Fitting a nanobody to the helical face of an Hpt domain

A surface that mixes greasy side chains with acidic ones poses a double problem: a binder has to cover the hydrocarbon without stranding the nearby charges away from water or a partner. The helical site on this Hpt domain-containing protein from Balneolaceae is such a surface. Every structure and outcome here is computed, and none comes from an assay.

Target sequence: MLKLDLSYLEDITGGDAEVIQEMLILFIEDIPQQISEIKEAIQGNNLEEMASHAHKLKPTLQYVGLSEAYEIVKNLEQIGKSGEGKENVKELFQKLERNSEEFMPVLKSHASSLD

Starting nanobody: DVQLVESGGGLVQAGGSLRVSCAASGRTSSIFRMGWFRQAPGKEREFVAAIRIVRGTTYYADSVKGRFTISRDSAKNTVYLQMNSLKPEDTAVYYCAAAGYHDFSNNLGEENFAYWGQGTQVTVSS

This is the structural model for those sequences.
């Protein structure tokens, strides 16, 4: 079972549950939007745009300790910057999509539990 | 990135009312707080009002409390500043500003707002 690590988020918010919940609600909307932007960039063969959106998504994944998604997104960013490893982009993105199908319910459940 | 566009500025007589709007586009799901600052000629830019996007909590500078109201239209990613009982001292360029969830500090100084509009002029004639 995938687990979140909210220790960083708790540290920077001072443990304020209302702020943590607000940030999680924003992340729940933002993460699928950024994954969609990455998908569109790949479909348009725009590796620079792919790297840009991957770069922007990394901190969000760090805030909630989603290590596997973070590493996938980091790899996508690096491929877009270097141009090396382009043949791996499709597989990496499919892994990101499958990982997000697993972690999105966990994020939503945690946000609800802070009510 | 987030882009902010202000509108609704203009000339109004003292005692009158004006509403300015700020439309956000781009990565709007990253916005934690939106607000307004203003800069009068020869003065430093100062905080006017802010609103937390999810909770709707509002904050006002003392100089505008009771006269100005900040609100939002969540469907349009738009924030409004309703300015009533306007005074010549309210004459300024009004800037929309936004803080992402990386800038969630309760400090409402301009350094904690990462995104800025180009401003809209409000002129209050005596």
């Amino acid at each position: 079972m995938l687990k979140l690590d909210l220790s960083y988020l708790e540290d920077i918010t001072g443990g304020d549950a209302e702020v943590i919940q607000e940030m999680l609600i924003l992340f729940i909307e933002d993460i699928p939007q950024q994954i969609s932007e990455i998908k569109e960039a790949i479909q348009g063969n725009n590796l620079e745009e792919m790297a840009s959106h991957a770069h922007k998504l990394k901190p969000t994944l760090q805030y909630v300790g989603l290590s596997e998604a973070y590493e996938i997104v980091k790899n996508l960013e690096q491929i877009g910057k270097s141009g090396e490893g382009k043949e791996n982009v499709k597989e990496l993105f499919q892994k990101l999509e499958r990982n997000s199908e697993e972690f999105m319910p966990v994020l939503k459940s945690h946000a609800s539990s802070l009510d | 990135d987030v882009q902010l566009v202000e509108s609704g500025g203009g000339l109004v007589q003292a005692g009158g009312s004006l509403r300015v709007s700020c439309a956000a586009s781009g990565r709007t799901s990253s916005i934690f707080r939106m607000g307004w600052f203003r800069q009068a000629p020869g003065k430093e830019r100062e905080f006017v009002a802010a609103i937390r996007i999810v909770r709707g909590t509002t904050y006002y500078a003392d100089s505008v409390k009771g006269r100005f109201t900040i609100s939002r239209d969540s469907a349009k990613n738009t924030v409004y500043l309703q300015m009533n009982s306007l005074k010549p001292e309210d004459t300024a360029v009004y800037y929309c500003a936004a803080a992402g969830y990386h800038d969630f500090s309760n400090n409402l100084g301009e350094e904690n707002f990462a995104y800025w509009g180009q401003g809209t002029q409000v002129t209050v004639s005596s």

Residues are numbered sequentially along each chain, without an antibody scheme. In the starting model, the binder's Phe32, Val54, Tyr101 and Phe104 cover a patch that includes target Val19, Met23 and Leu26. Binder Arg27, Arg52 and Arg55 pair with target Asp30, Glu22 and Glu18, respectively. Each trial alters the best binder so far, called the working design, and is compared with it.

Q: True or false: Ile31 to His would boost affinity for the target.

A: False; predicted affinity goes down. In the first binding loop, CDR1, Ile31 only grazes target Leu26, and histidine finds no steady partner. Binder Arg27 also loses its salt bridge to target Asp30, so the cost may be indirect.

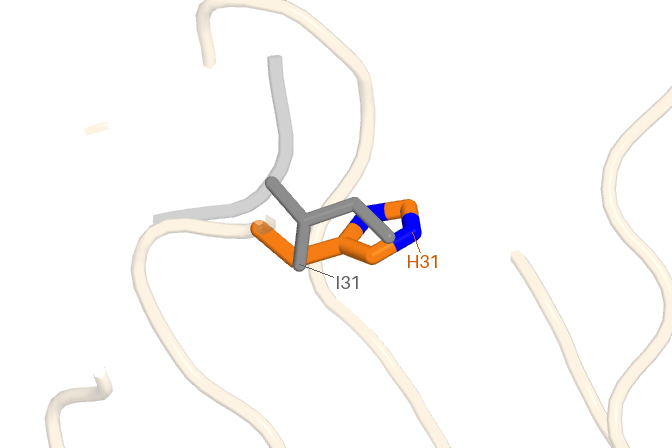
Ile31 to His, with the old side chain gray and the new one orange; target residues, blue in other close-ups, are too distant to appear. In every panel, a dashed line is a polar contact in that particular model; some don't hold up in repeat predictions, and the text doesn't count them.

Q: Were the binder to carry Ser30 to Arg, how would it fare?

A: Likely far worse than the working design. This CDR1 serine just brushes target Asp30. An arginine near an acid sounds attractive, but the variant has no reliably modelled pose, perhaps because the loop cannot accommodate its bulk.

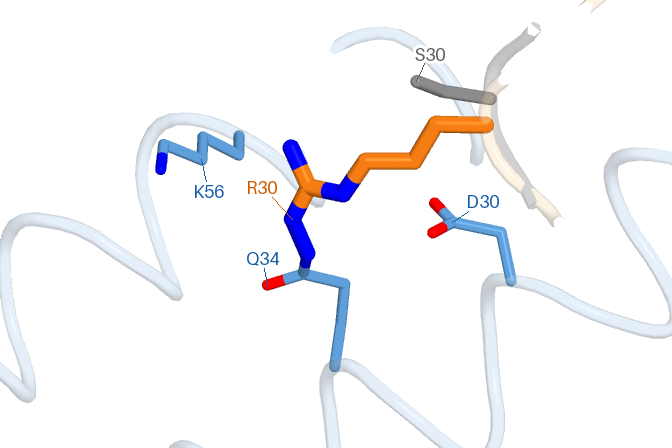
Ser30 to Arg beside target Asp30, Gln34 and Lys56.

Q: Is Arg52 to Tyr something I'd regret ordering?

A: Probably; predicted binding gets much worse. Arg52, in CDR2, forms a salt bridge with target Glu22. With tyrosine no convincing complex emerges, plausibly because a neutral ring cannot balance that charge.

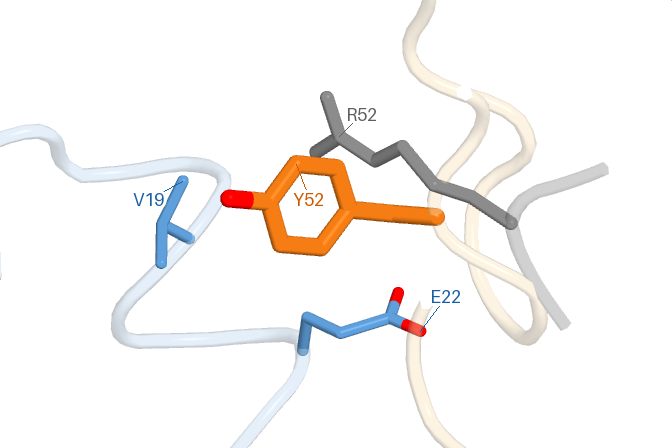
Arg52 to Tyr beside target Val19 and Glu22.

Q: What does Tyr101 to Trp do to binding?

A: It strengthens predicted binding and joins the working design. In CDR3, Tyr101 rests against target Met23, Leu26, Phe27 and Tyr63 and hydrogen-bonds to Thr60. Tryptophan keeps that packing and trades the hydrogen bond for packing against target Thr60 and Asp30. Its broader ring may fill the patch better, although binder Phe104 loses touch with target Ile12.

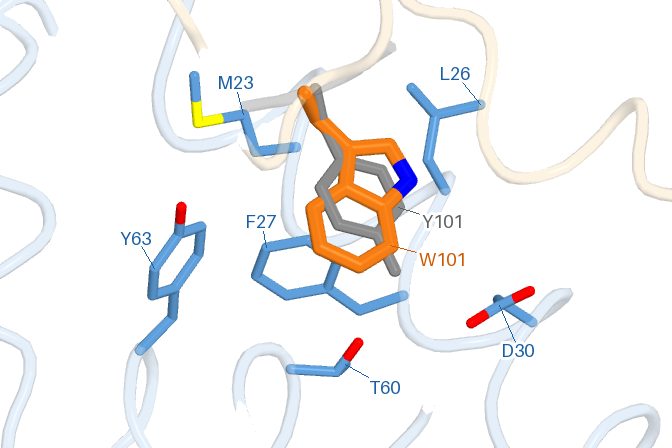
Tyr101 to Trp among target Met23, Leu26, Phe27, Asp30, Thr60 and Tyr63.

Q: True or false: Trp101 to Tyr, Phe104 to Tyr and Asn106 to Asp would together boost affinity.

A: True, predicted affinity goes up, and all three CDR3 substitutions are carried forward. The restored Tyr101 gives up tryptophan's contacts with target Met23 and Tyr63 but hydrogen-bonds to Asp30 and Thr60. Binder Tyr104 keeps phenylalanine's contacts with target Val19 and Met23 and adds Ile12 and Thr13. Position 106 has no steady partner before or after. Wider coverage at 104 may help, but no substitution can be credited alone.

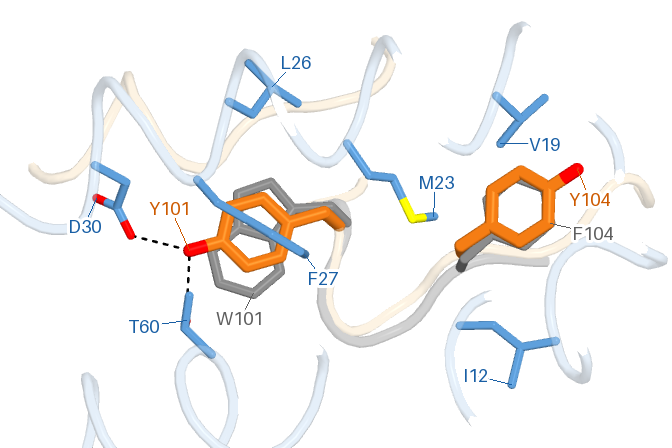
Trp101 to Tyr and Phe104 to Tyr among target Ile12, Val19, Met23, Asp30 and Thr60.

Q: How would a binder carrying Arg27 to Asn, Ser30 to His and Arg55 to His fare?

A: Likely worse than the working design. In CDR1, Asn27 loses arginine's salt bridge to target Asp30 and its hydrogen bond to the backbone of target Lys56, while His30 stays as peripheral as the serine. In CDR2, His55 still lies against target Glu18 and Glu22, but a hydrogen bond replaces the salt bridge to Glu22. Lost charge pairing is a plausible cause.

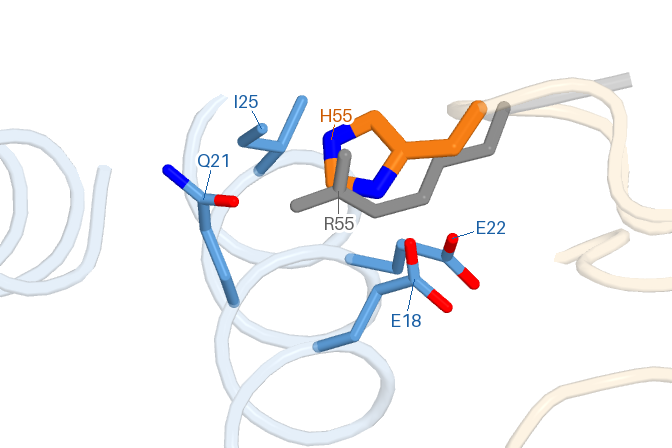
Arg55 to His beside target Glu18, Gln21, Glu22 and Ile25.

Q: Would I regret ordering Tyr101 to Lys?

A: Probably; computed binding falls sharply. The tyrosine lies against target Leu26 and Phe27 and hydrogen-bonds to Asp30 and Thr60. Lysine yields no dependable pose, suggesting that a flexible, charged chain cannot stand in for the ring, even near an acid.

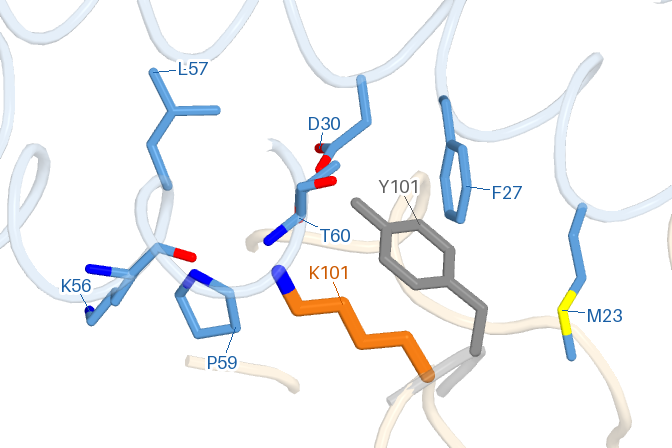
Tyr101 to Lys, laid onto the earlier pose, near target Phe27, Asp30, Lys56 and Thr60.

Q: What do Arg52 to Gly, Arg55 to Glu and Tyr101 to Asp do to binding?

A: They greatly weaken predicted binding, leaving the binder's placement uncertain. Both arginines pair with target Glu22 in the working design, and the tyrosine bonds to target Asp30. Removing them while adding acids probably turns attraction into repulsion, though the separate effects are unknown.

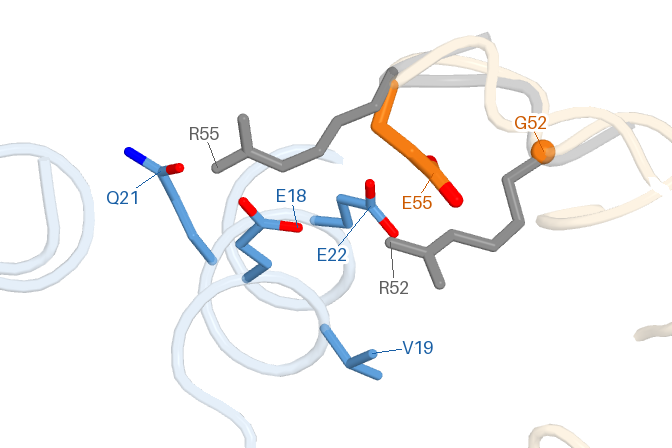
Arg55 to Glu and Arg52 to Gly, laid onto the earlier pose, near target Glu18, Val19, Gln21 and Glu22.

Q: True or false: Ser29 to Ala would raise affinity.

A: True, modelled affinity rises, and Ala29 enters the working design. Both side chains sit in CDR1 against target Glu29 and Asp30, but alanine lacks serine's hydrogen bond to Asp30. The contacts do not explain the gain; possibly that bond does not repay the cost of taking a hydroxyl out of water.

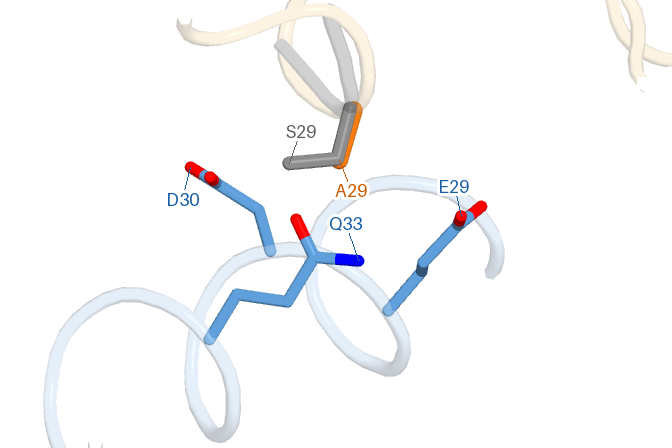
Ser29 to Ala beside target Glu29, Asp30 and Gln33.

Q: Were the binder to carry Tyr101 to His, how would it compare?

A: It would likely fare far worse, and no trustworthy pose is found. Histidine is aromatic but shorter and more polar than tyrosine. It may be unable to cover target Leu26 and Phe27 while also reaching Asp30 and Thr60.

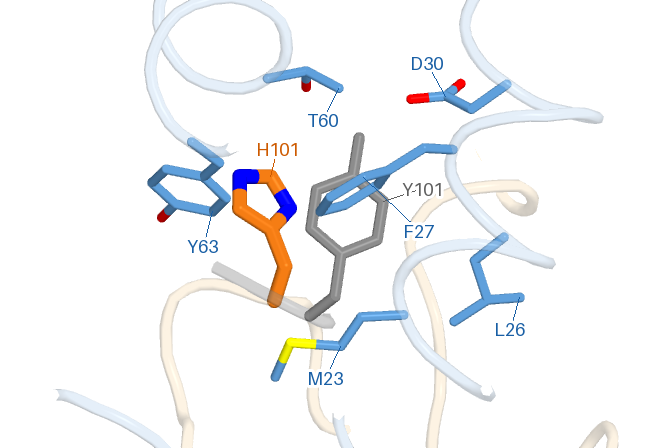
Tyr101 to His, laid onto the earlier pose, near target Leu26, Phe27, Asp30 and Thr60.

Q: Is the combination of Ile31 to Arg, Arg52 to Ala and Tyr101 to Val one I'd regret ordering?

A: Probably; expected binding is much worse, with no clear bound arrangement. The binder loses a salt-bridge partner for target Glu22 and the ring over target Leu26 and Phe27, and gains a charge at the peripheral position 31. Any of these could contribute.

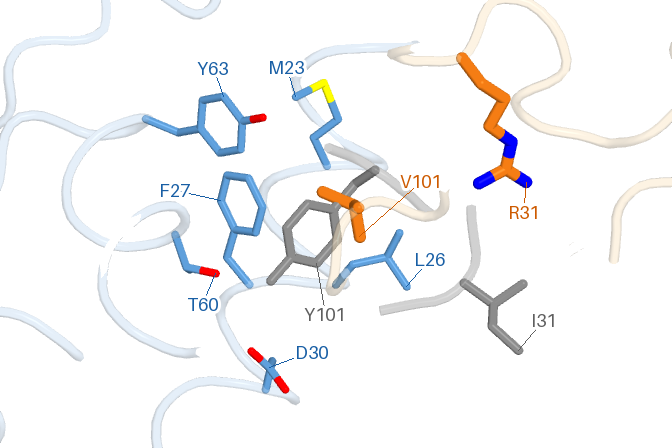
Tyr101 to Val and Ile31 to Arg, with target Leu26, Phe27, Asp30 and Thr60.

Q: What does Ile31 to Phe do to binding?

A: It weakens predicted binding severely. Phenylalanine, like isoleucine, only skims target Leu26, so direct contact does not explain the drop. Binder Arg55 swaps its salt bridge with target Glu22 for a backbone hydrogen bond, and binder Asp1 loses its packing against target Lys56, hinting at a wider shift.

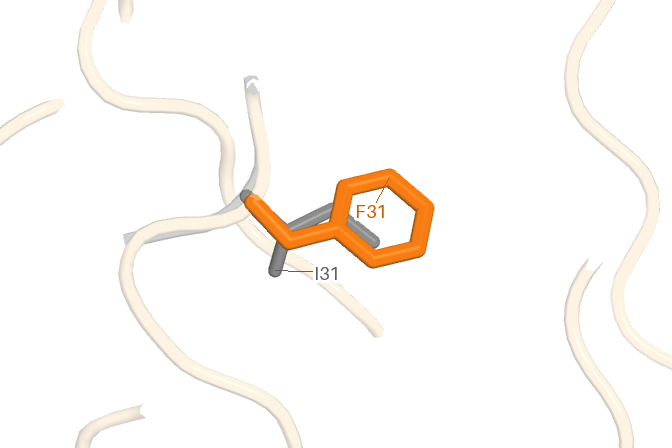
Ile31 to Phe, with no target residue near enough to draw.

Q: True or false: Arg27 to Gln, Ile31 to Val and Val54 to Ala would boost affinity.

A: False; computed affinity drops steeply, and the pose is unresolved. Glutamine cannot reproduce arginine's salt bridge to target Asp30, and alanine offers less surface than Val54 to target Ile25 and Leu26. Position 31 shrinks too, so the loss cannot be pinned on one change.

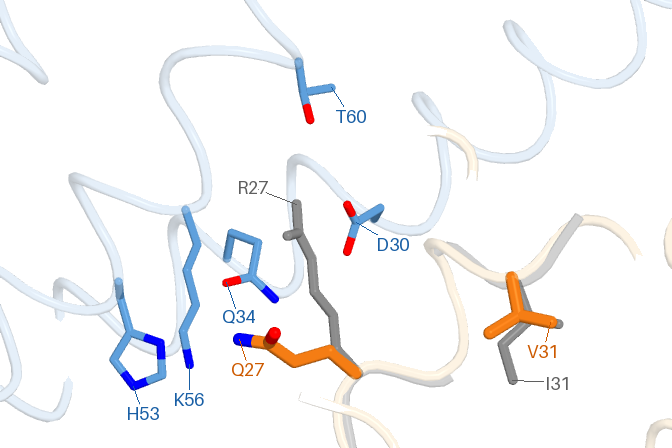
Arg27 to Gln and Ile31 to Val, laid onto the earlier pose, with target Asp30, Gln34, Lys56 and Thr60.

Q: How would the binder fare with Val54 to Asn?

A: Likely far worse than the working design. This CDR2 valine nestles against target Glu22, Ile25 and Leu26. Asparagine is similar in size but gives no credible complex, probably because its amide is poorly suited to a largely greasy contact.

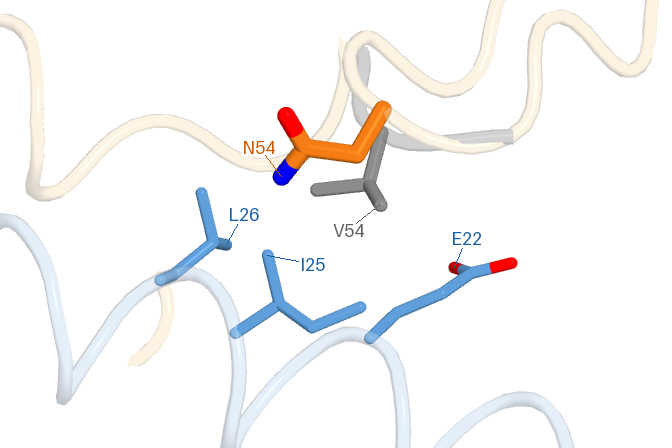
Val54 to Asn, laid onto the earlier pose, near target Glu22, Ile25 and Leu26.

Q: Would I regret ordering Phe32 to Lys, Arg55 to Asn and His102 to Gly together?

A: Probably; predicted binding is far poorer, and the binder cannot be placed with confidence. Each loop gives something up: Phe32's ring on target Val19, Met23 and Leu26, Arg55's salt bridges to target Glu18 and Glu22, and His102's contact with target Tyr63. The trial does not separate their costs.

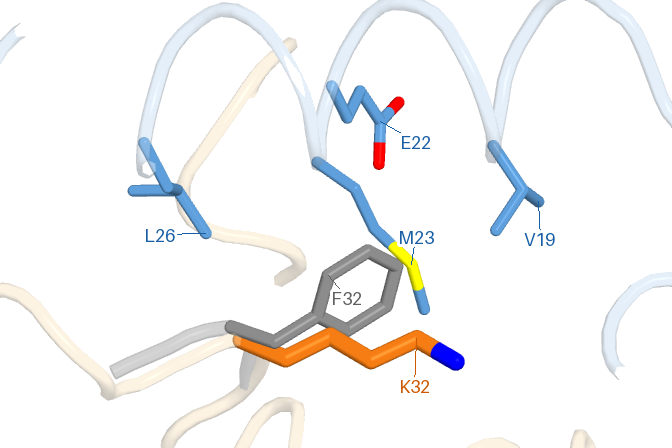
Phe32 to Lys, laid onto the earlier pose, near target Val19, Glu22, Met23 and Leu26.

Q: What does Ile31 to Ser do to binding?

A: It greatly weakens modelled binding. The glancing contact with target Leu26 remains, but binder Arg27 loses its salt bridge to target Asp30 and its contact with Gln34. Binder Tyr101 and Tyr104 gain some packing, evidently too little to compensate. Since histidine and phenylalanine also fare worse here, isoleucine may help hold CDR1 in shape.

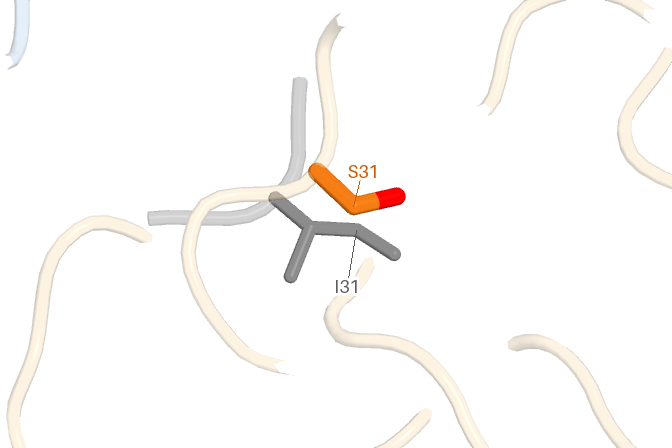
Ile31 to Ser, with no target residue near enough to draw.

Q: True or false: Arg55 to His on its own would boost affinity.

A: False; predicted affinity falls a long way, with no reliable pose. Arginine bridges target Glu18 and Glu22, a job that a shorter, mostly neutral histidine probably does poorly. Histidine does keep contact in the earlier three-substitution trial, where the loss is smaller, so its cost seems to depend on the surrounding sequence.

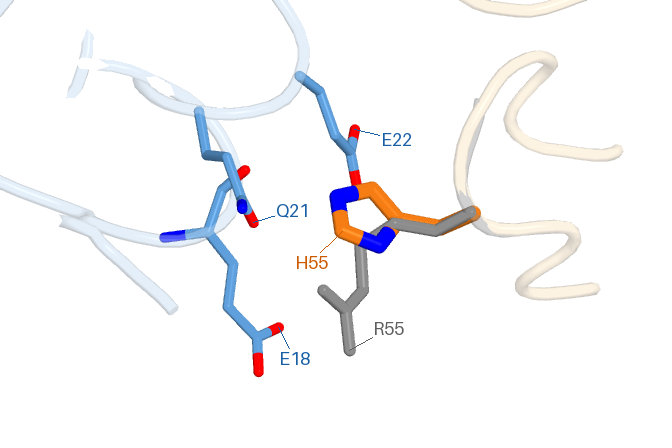
Arg55 to His, laid onto the earlier pose, near target Glu18, Gln21 and Glu22.

The best design overall carries Ser29 to Ala, Phe104 to Tyr and Asn106 to Asp. It is predicted to bind far better than the starting nanobody, and its interface is modelled with confidence.

Final sequence: DVQLVESGGGLVQAGGSLRVSCAASGRTASIFRMGWFRQAPGKEREFVAAIRIVRGTTYYADSVKGRFTISRDSAKNTVYLQMNSLKPEDTAVYYCAAAGYHDYSDNLGEENFAYWGQGTQVTVSS

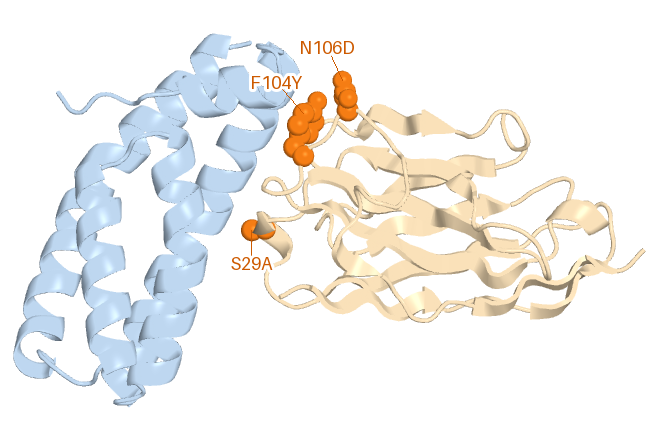
The final complex, with the target pale blue, the binder pale orange and side chains that differ from the start as orange spheres.

The predictions favor a binder that covers the target's hydrophobic patch and meets the surrounding acids with long, positive side chains. Binder position 101 suits a large aromatic ring, tyrosine or tryptophan, over target Leu26 and Phe27. Binder Phe32, Tyr104 and the compact, nonpolar Val54 extend that cover, while His102 rests on target Tyr63. Among the charges, binder Arg27 pairs with target Asp30, Arg52 with target Glu22, Arg55 with target Glu18 and Glu22, and the framework's Asp1 with target Lys56.

In CDR1, the models prefer the small Ala29 and Ser30, along with Ile31 despite its scant contact. Tyr104 and Asp106 are supported only as a pair, and the case for Arg27, Phe32 and His102 rests on contacts and combined substitutions. The changes to avoid, on these predictions, are removing the CDR2 arginines, making position 54 polar, putting lysine or histidine at 101, and treating a loop residue as free to vary just because it hardly meets the target.